Q: What is the target?

A: It is a bacterial polymer biosynthesis protein of the WecB/TagA/CpsF family. The site is mostly helical, with a hydrophobic stretch bordered by arginines and other polar residues.

Q: Here is the target sequence: MTGTPERALAARARDFLELHERIQCIGDARAQEALLEQLQHPARPFIVSFVNAHAANLGWNTPAMLESLLRSDLLLRDGIGVKLGLQAFGHTPGLNMNGTDFIPRIARAYRGRRAALFGTKPPWLDTARRKLEDEGLVVVACHDGFAPAETYLALAAETKPELIVLAMGMPKQEDIAVRLRERLSHPVLIVNGGAILDFLGGKVTRAPSWLRTLGLEWTYRLYLEPQRLARRYLLGIPVFFSHVAVTRLVDPQTSKGQKGSP

And here is the starting design, an 85-residue minibinder: GTEEKLKALEKEIAAVTQMYDVLKENLLFMARILMRRAMANPGGPGAKKKLITARINLKLYEIVKAEQKQFSKEAKEAVEAVKAQ

Computed backbone of the complex, before any changes:
């Protein structure tokens, strides 16, 4: 083995393991309800991020993205890839806490409270806003996702929302979430929502519920995104599991507890 | 316009290229470690399994390398097509 390349990969593997260790696995519906109650009353700016296979892959190659994820106050598991990764590292993954399902629940829990929506663009942003206002949110700031970070920081400082939904995609939203926490001092829940505003706005349709229950929403998204983007989606899977395999090989203590089995 | 489309396409090509590069790097790394560990204890338990696993990783590496070459050809053609607009 060469020293420098091997050492760099071992460091990435340790970071990848740490990312999985930081995921809070939610065991059942009762635990999920308790989490929803906790998230309504942050004492300070509080970042919720969702880790799917794509986020984990990006964190492997992009130190700034990894840092932003690890600086989140709460990391939740999203999707079957990370479920299998957590199992490979000896964790019990619990519920799929994907943002597309969980963020609407957060929004309902924030009924009557002040919110900011940053992401996507008109007309989908306008439709998403209306749906969230119909759920009872008081939207005090609303902006497309293509502005410099200072636009969102200034709007949030001025309007002081209690909930901020970021939906600009990775890594921009995670970077802005950290900057918001550094800039703001009032209690606010900051949620890294990915495509949530595209979904609520009608730009993207969700897979049928039976596919989502089986963990197969990625097959539906592949069906909707033919040819041009198919390779990118398909490559994400073997890339993610190659990271898992490297991590297990470098740190033998992660291999399903084969050494210290109770 | 064409310049915006080309910039978006090149960004996508770079992202996919990085994915192939990472996969190749991981496969070679695993193969090298497994071979080294098998050579360090050649008569030990698991030495033969480590060598077989290393060979599988090297075969996968060659498959990924070939797939990346095909992707690079397709990417060049896609760039040429956008420039022709």
């Amino acid at each position: 083995m060469t020293g420098t390349p091997e050492r760099a990969l071992a460091a990435r593997a340790r970071d990848f393991l740490e990312l999985h260790e930081r995921i809070q696995c939610i065991g059942d519906a009762r635990a999920q309800e308790a989490l929803l109650e906790q998230l309504q009353h942050p004492a300070r700016p509080f970042i919720v991020s969702f880790v799917n296979a794509h986020a984990a892959n990006l964190g492997w190659n992009t130190p700034a993205m990894l840092e932003s994820l690890l600086r989140s106050d709460l990391l939740l598991r999203d999707g079957i890839g990370v479920k299998l990764g957590l199992q490979a590292f000896g964790h019990t993954p619990g519920l799929n806490m994907n943002g597309t399902d969980f963020i609407p629940r957060i929004a309902r829990a924030y009924r009557g409270r002040r919110a900011a929506l940053f992401g996507t663009k008109p007309p989908w942003l306008d439709t998403a806003r209306r749906k969230l206002e119909d759920e009872g949110l008081v939207v005090v700031a609303c902006h497309d996702g293509f502005a410099p970070a200072e636009t969102y920081l200034a709007l949030a400082a001025e309007t002081k929302p209690e909930l901020i939904v970021l939906a600009m995609g990775m890594p921009k939203q995670e970077d802005i979430a950290v900057r918001l926490r550094e800039r703001l001092s009032h209690p606010v829940l900051i949620v890294n929502g990915g495509a949530i505003l595209d979904f609520l706005g009608g730009k993207v349709t969700r897979a049928p519920s039976w596919l989502r229950t089986l963990g197969l929403e990625w097959t539906y998204r592949l069906y909707l995104e033919p040819q041009r983007l198919a390779r990118r989606y398909l490559l994400g899977i073997p890339v993610f599991f190659s990271h898992v395999a490297v991590t297990r090989l470098v740190d033998p203590q992660t291999s399903k507890g084969q050494k210290g089995s109770p | 316009g064409t310049e915006e489309k080309l910039k978006a396409l090149e960004k996508e090509i770079a992202a996919v290229t990085q994915m192939y590069d990472v996969l190749k790097e991981n496969l070679l790394f695993m193969a090298r470690i497994l071979m080294r560990r098998a050579m360090a204890n050649p008569g030990g338990p698991g030495a033969k399994k480590k060598l077989i696993t290393a060979r599988i990783n090297l075969k996968l590496y060659e498959i990924v390398k070939a797939e990346q070459k095909q992707f690079s050809k397709e990417a060049k053609e896609a760039v040429e097509a956008v420039k022709a607009q």

What evidence is there for judging mutants?

A: Structures and outcomes alike are computed predictions, with nothing measured. Each mutant is made from the best design so far, the baseline, and compared with it.

Q: I need a binder at least as good as the baseline. Does mutating its Leu23 to Ala clear that bar?

A: No, it is predicted to fall far short. Leu23, on the binder's first helix, rests against the target's Pro238 and Val239. The mutant has no reliable bound pose, perhaps because alanine is too small to cover that hydrophobic patch. Leucine stays.

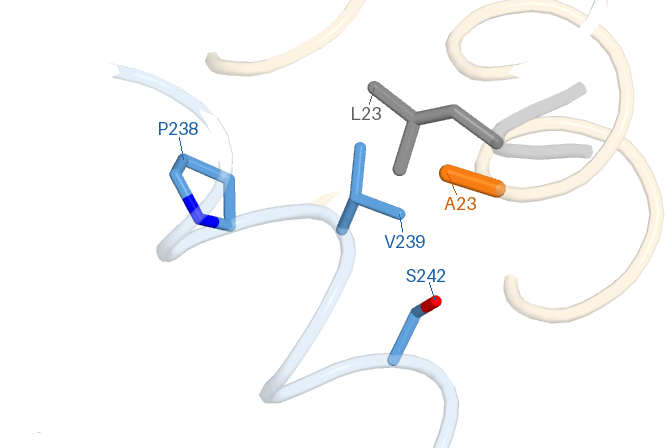
Leu23 to Ala is shown by target Pro238, Val239 and Ser242, with the old side chain gray, the new one orange and target residues blue. Dashes in these pictures mark polar contacts in a single prediction; a bond that most other predictions lack is treated as absent in the text.

Q: Say we engineer Phe71 to Tyr into the binder. Gain, loss, or no real change?

A: A predicted gain, and this becomes the baseline. Either ring, on the second helix, lies against the target's Arg231, while binder Val16 loses its contact with that arginine. Tyrosine adds a hydroxyl, but the contacts don't explain the gain.

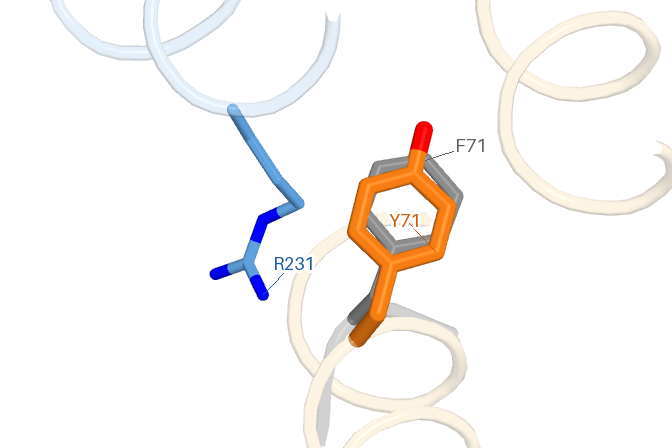
Phe71 to Tyr is shown beside target Arg231.

Q: Good or bad for binding: Glu12 to Asp with Val22 to Lys?

A: Very bad, by prediction, so neither is kept. On the first helix, Glu12 touches target Leu229, and Val22 grazes target Trp60, Asn61, Val239 and His243. The mutant cannot be placed with confidence. A long, charged lysine may fit poorly there, but either mutation could be responsible.

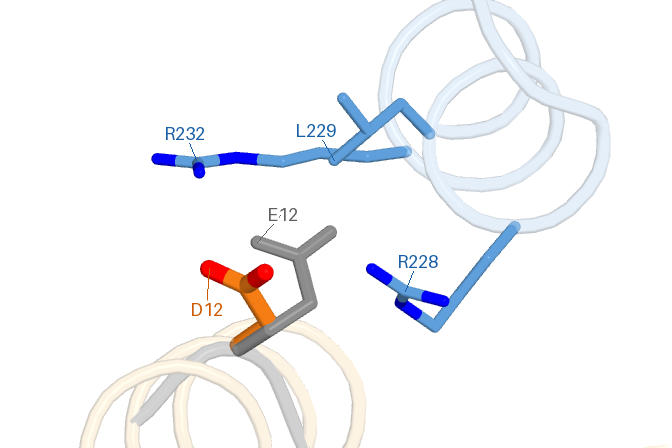
Glu12 to Asp is overlaid on the baseline pose near target Arg228, Leu229 and Arg232.

Q: Briefly, what does Val22 to Thr do to binding?

A: It improves predicted binding and joins the baseline. Threonine is about valine's size but carries a hydroxyl, and where valine only brushes the target, it hydrogen-bonds to Asn61. That bond plausibly accounts for the gain.

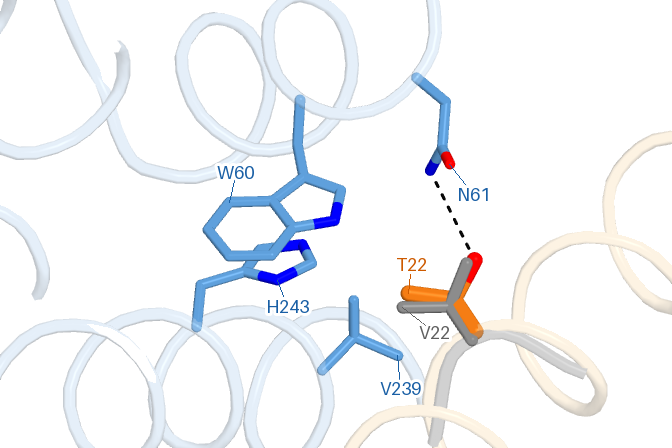
Val22 to Thr is shown among target Trp60, Asn61, Val239 and His243.

Q: Will the target be bound less tightly after Tyr20 to Trp and Asn26 to Tyr?

A: Yes, far less tightly in the prediction, so both are dropped. On the first helix, Tyr20 hydrogen-bonds to target Arg231 and lies against it and Leu235. Binder Asn26 hydrogen-bonds to target Ser242 and His243 and touches Val246. No dependable pose emerges for the mutant. Larger side chains may disrupt these bonds, though their effects can't be separated.

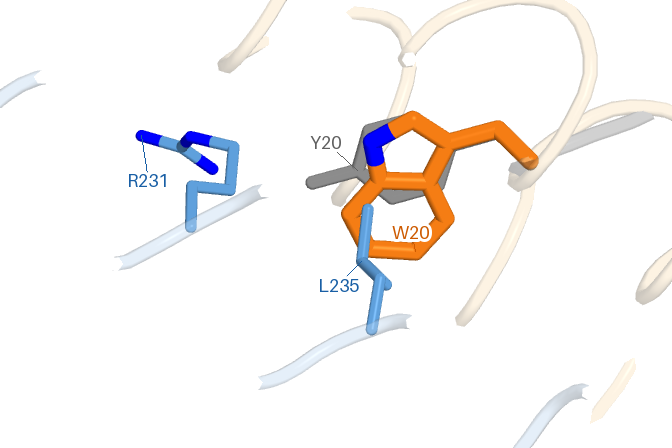
Tyr20 to Trp is overlaid on the baseline pose beside target Arg231 and Leu235.

Q: Tell me plainly whether Glu67 to Asp helps or harms binding.

A: Neither, really, as modelled. This second-helix glutamate scarcely reaches target Arg231, whereas aspartate forms a salt bridge with it. The bridge may add little because binder Glu74 already pairs with that arginine. The baseline stands.

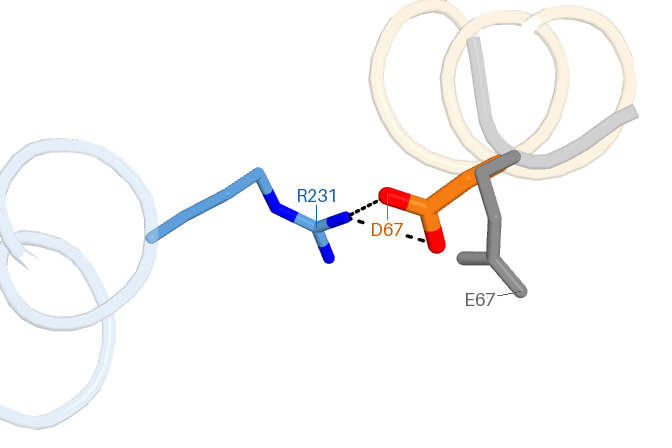
Glu67 to Asp is shown next to target Arg231.

Q: Is the Met19 to Leu mutant at least as good as the baseline?

A: Yes, it is predicted to match it, though a tie isn't carried forward. Leucine keeps this first-helix position against target Arg232 and Leu235 and adds Val239. Binder Glu12 and Val16 also pick up target Arg232 and Arg231, respectively, without evident benefit.

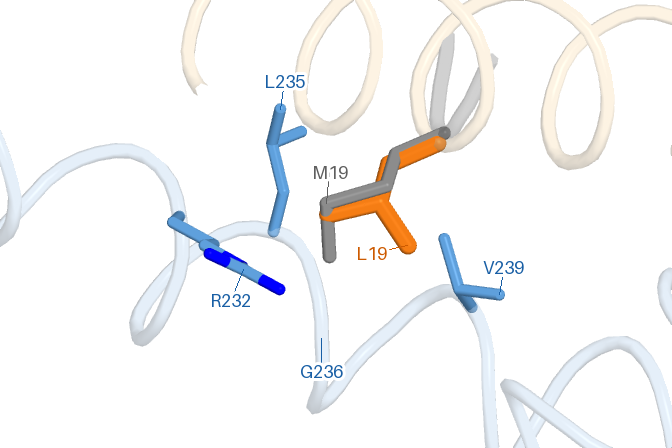
Met19 to Leu is shown with target Arg232, Leu235, Gly236 and Val239.

Q: Say we change Met19 to Asn instead. Gain, loss, or no real change?

A: No real change is predicted, so methionine stays. Asparagine loses target Arg232, keeps Leu235 and gains Val239. With polar and hydrophobic replacements faring alike, the position seems tolerant.

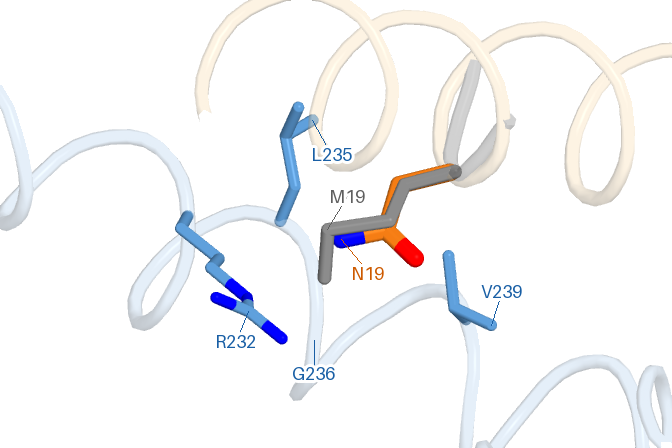
Met19 to Asn is shown with target Arg232, Leu235, Gly236 and Val239.

Q: Is Glu25 to Pro with Met30 to Trp good or bad for binding?

A: Bad, by a wide predicted margin, and both are discarded. Glu25 touches target Leu9 and forms a salt bridge with Arg12, while Met30 nestles against target Ala245, Val246 and Leu249. The mutant's placement is uncertain. Proline could distort the first helix, tryptophan could crowd the interface, or both.

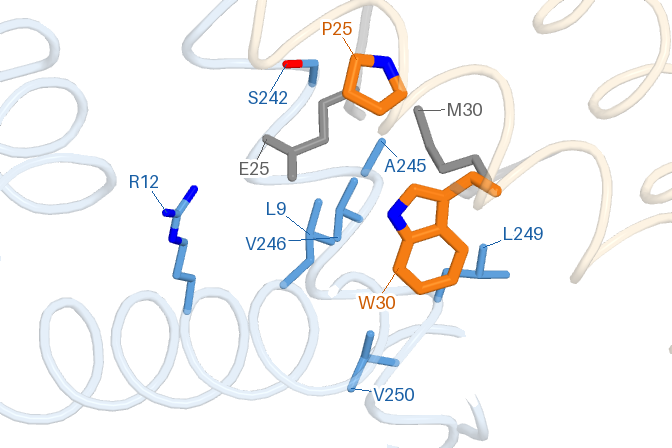
Glu25 to Pro and Met30 to Trp are overlaid on the baseline pose near target Leu9, Arg12, Ala245, Val246 and Leu249.

Q: Briefly, how do Glu25 to Val and Arg36 to Glu together affect binding?

A: They have no real predicted effect, and the baseline holds. Val25 still touches target Leu9 but gives up the bridge to Arg12. Further along the first helix, Glu36 puts a like charge near target Glu6, where Arg36 makes a salt bridge. These bridges seem dispensable, perhaps because water screens the charges.

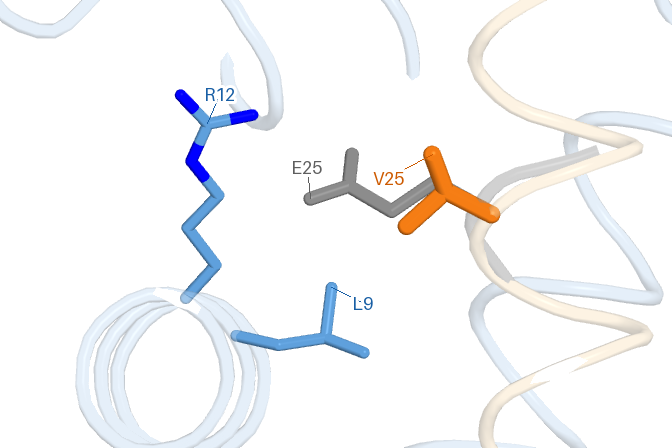
Glu25 to Val is shown beside target Leu9 and Arg12.

Q: Will the target be bound less tightly after Tyr71 to Asp?

A: No, it is expected to be bound about equally tightly. Aspartate trades the ring's contact with target Arg231 for salt bridges to Arg228 and Arg231, while binder Tyr20 loses its hydrogen bond and packing with Arg231. The gains and losses may cancel. Tyr71 stays.

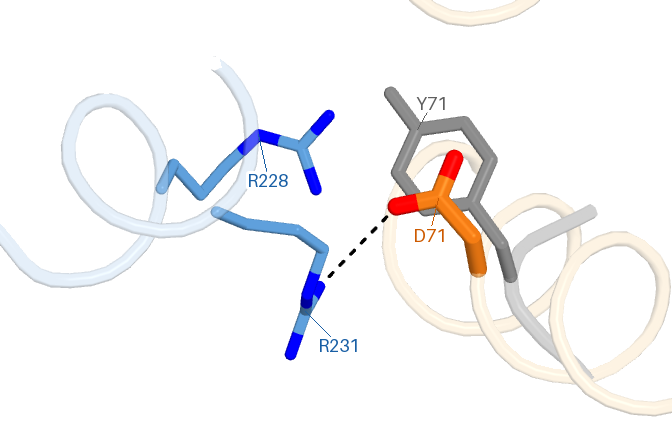
Tyr71 to Asp is shown with target Arg228 and Arg231.

Q: Tell me plainly whether Glu12 to Leu with Glu25 to Asp helps or harms.

A: It greatly harms predicted binding, so neither is kept. In this baseline, Glu12 only skims target Arg228 and Leu229, and Glu25 meets target Leu9 and Arg12. The mutant yields no trustworthy pose. Since the Val25 mutant copes without the Arg12 bridge, losing it is an unlikely sole cause. Aspartate's weak helix preference or the lost charge at binder position 12 might matter, but neither is isolated.

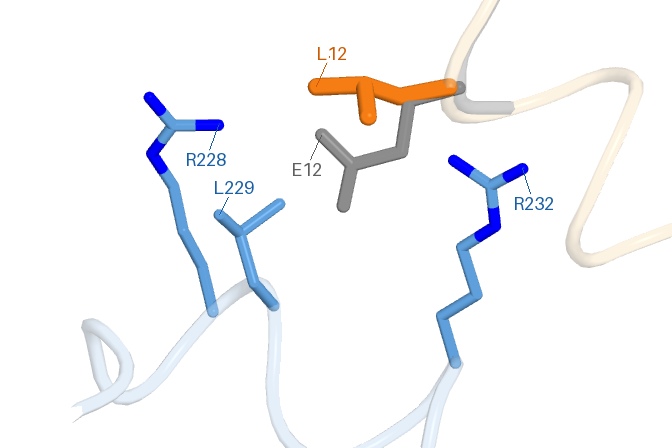
Glu12 to Leu is overlaid on the baseline pose near target Arg228, Leu229 and Arg232.

Q: Does Phe29 to Val clear the bar set by the baseline?

A: Yes, it matches it in the prediction, without replacing it. The first-helix ring spans target Met1, Glu6, Leu9, Val246 and Val250, whereas valine reaches only Leu9. Binder Glu25 also loses target Leu9, and binder Glu12 gains target Arg232. The contacts leave it unclear why shedding so much packing costs so little.

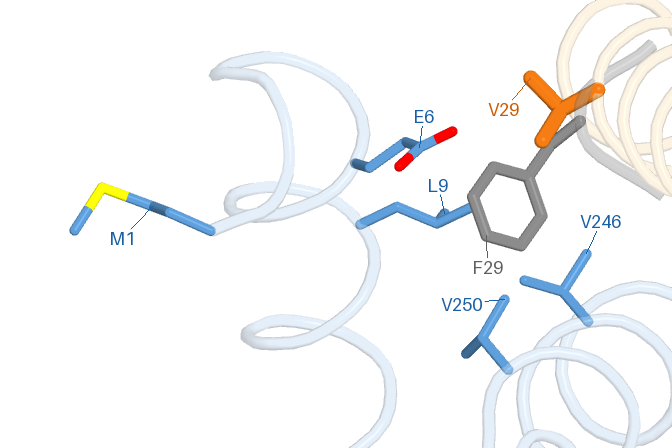
Phe29 to Val is shown among target Met1, Glu6, Leu9, Val246 and Val250.

Q: Say we engineer in Ile33 to Val and Met39 to Glu. Gain, loss, or no real change?

A: A computed gain, and both first-helix mutations enter the baseline. Val33 keeps isoleucine's contact with target Leu249 but loses Met1. Neither side chain at binder position 39 touches the target consistently, while binder Glu12 now settles against target Arg228. Extra negative charge may suit this arginine-rich site, but neither mutation can be credited alone.

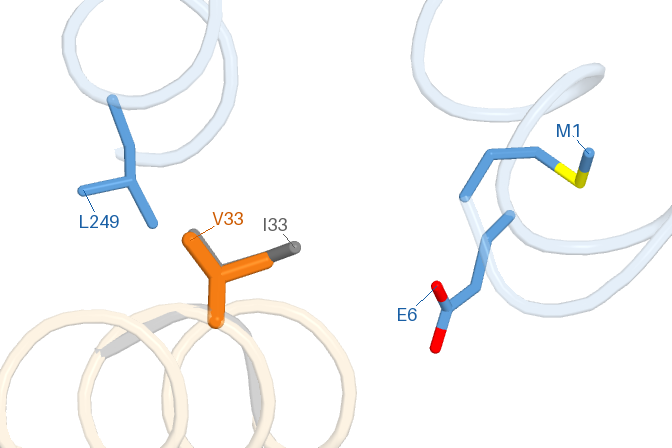
Ile33 to Val is shown near target Met1, Glu6 and Leu249.

Q: Which design comes out best?

A: The one carrying Val22 to Thr, Ile33 to Val, Met39 to Glu and Phe71 to Tyr. It is predicted to bind far better than the start, with a confidently modelled interface.

Its sequence is: GTEEKLKALEKEIAAVTQMYDTLKENLLFMARVLMRRAEANPGGPGAKKKLITARINLKLYEIVKAEQKQYSKEAKEAVEAVKAQ

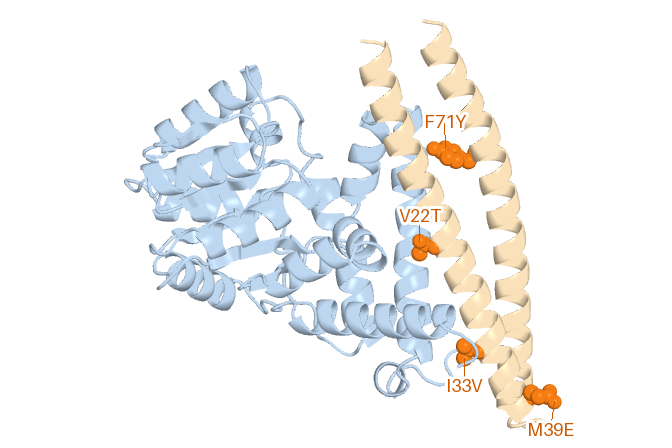
The final complex is shown with the target pale blue, the binder pale orange and side chains that differ from the start as orange spheres.

Q: What does this target want from a binder?

A: The predictions favor a helix laying hydrophobic side chains at positions 23, 30, 33 and 34 along the target's surface from Pro238 to Leu249, with the clearest evidence for Leu23. Compact polar residues supply hydrogen bonds: binder Thr22 to target Asn61, and binder Asn26 to target Ser242 and His243. The binder's Tyr20, Tyr71 and Glu74 surround target Arg231, and its Glu12 pairs with target Arg228. Val33 and Glu39 are favored as a pair.

Binder positions 19, 29 and 67 look tolerant, and extra salt bridges don't reliably improve predicted binding. The predictions argue against shrinking Leu23 to alanine. Less certainly, since these come from paired mutations, they disfavor bulkier residues at binder positions 20, 26 and 30, lysine at 22, proline or aspartate at 25, and aspartate or leucine at 12.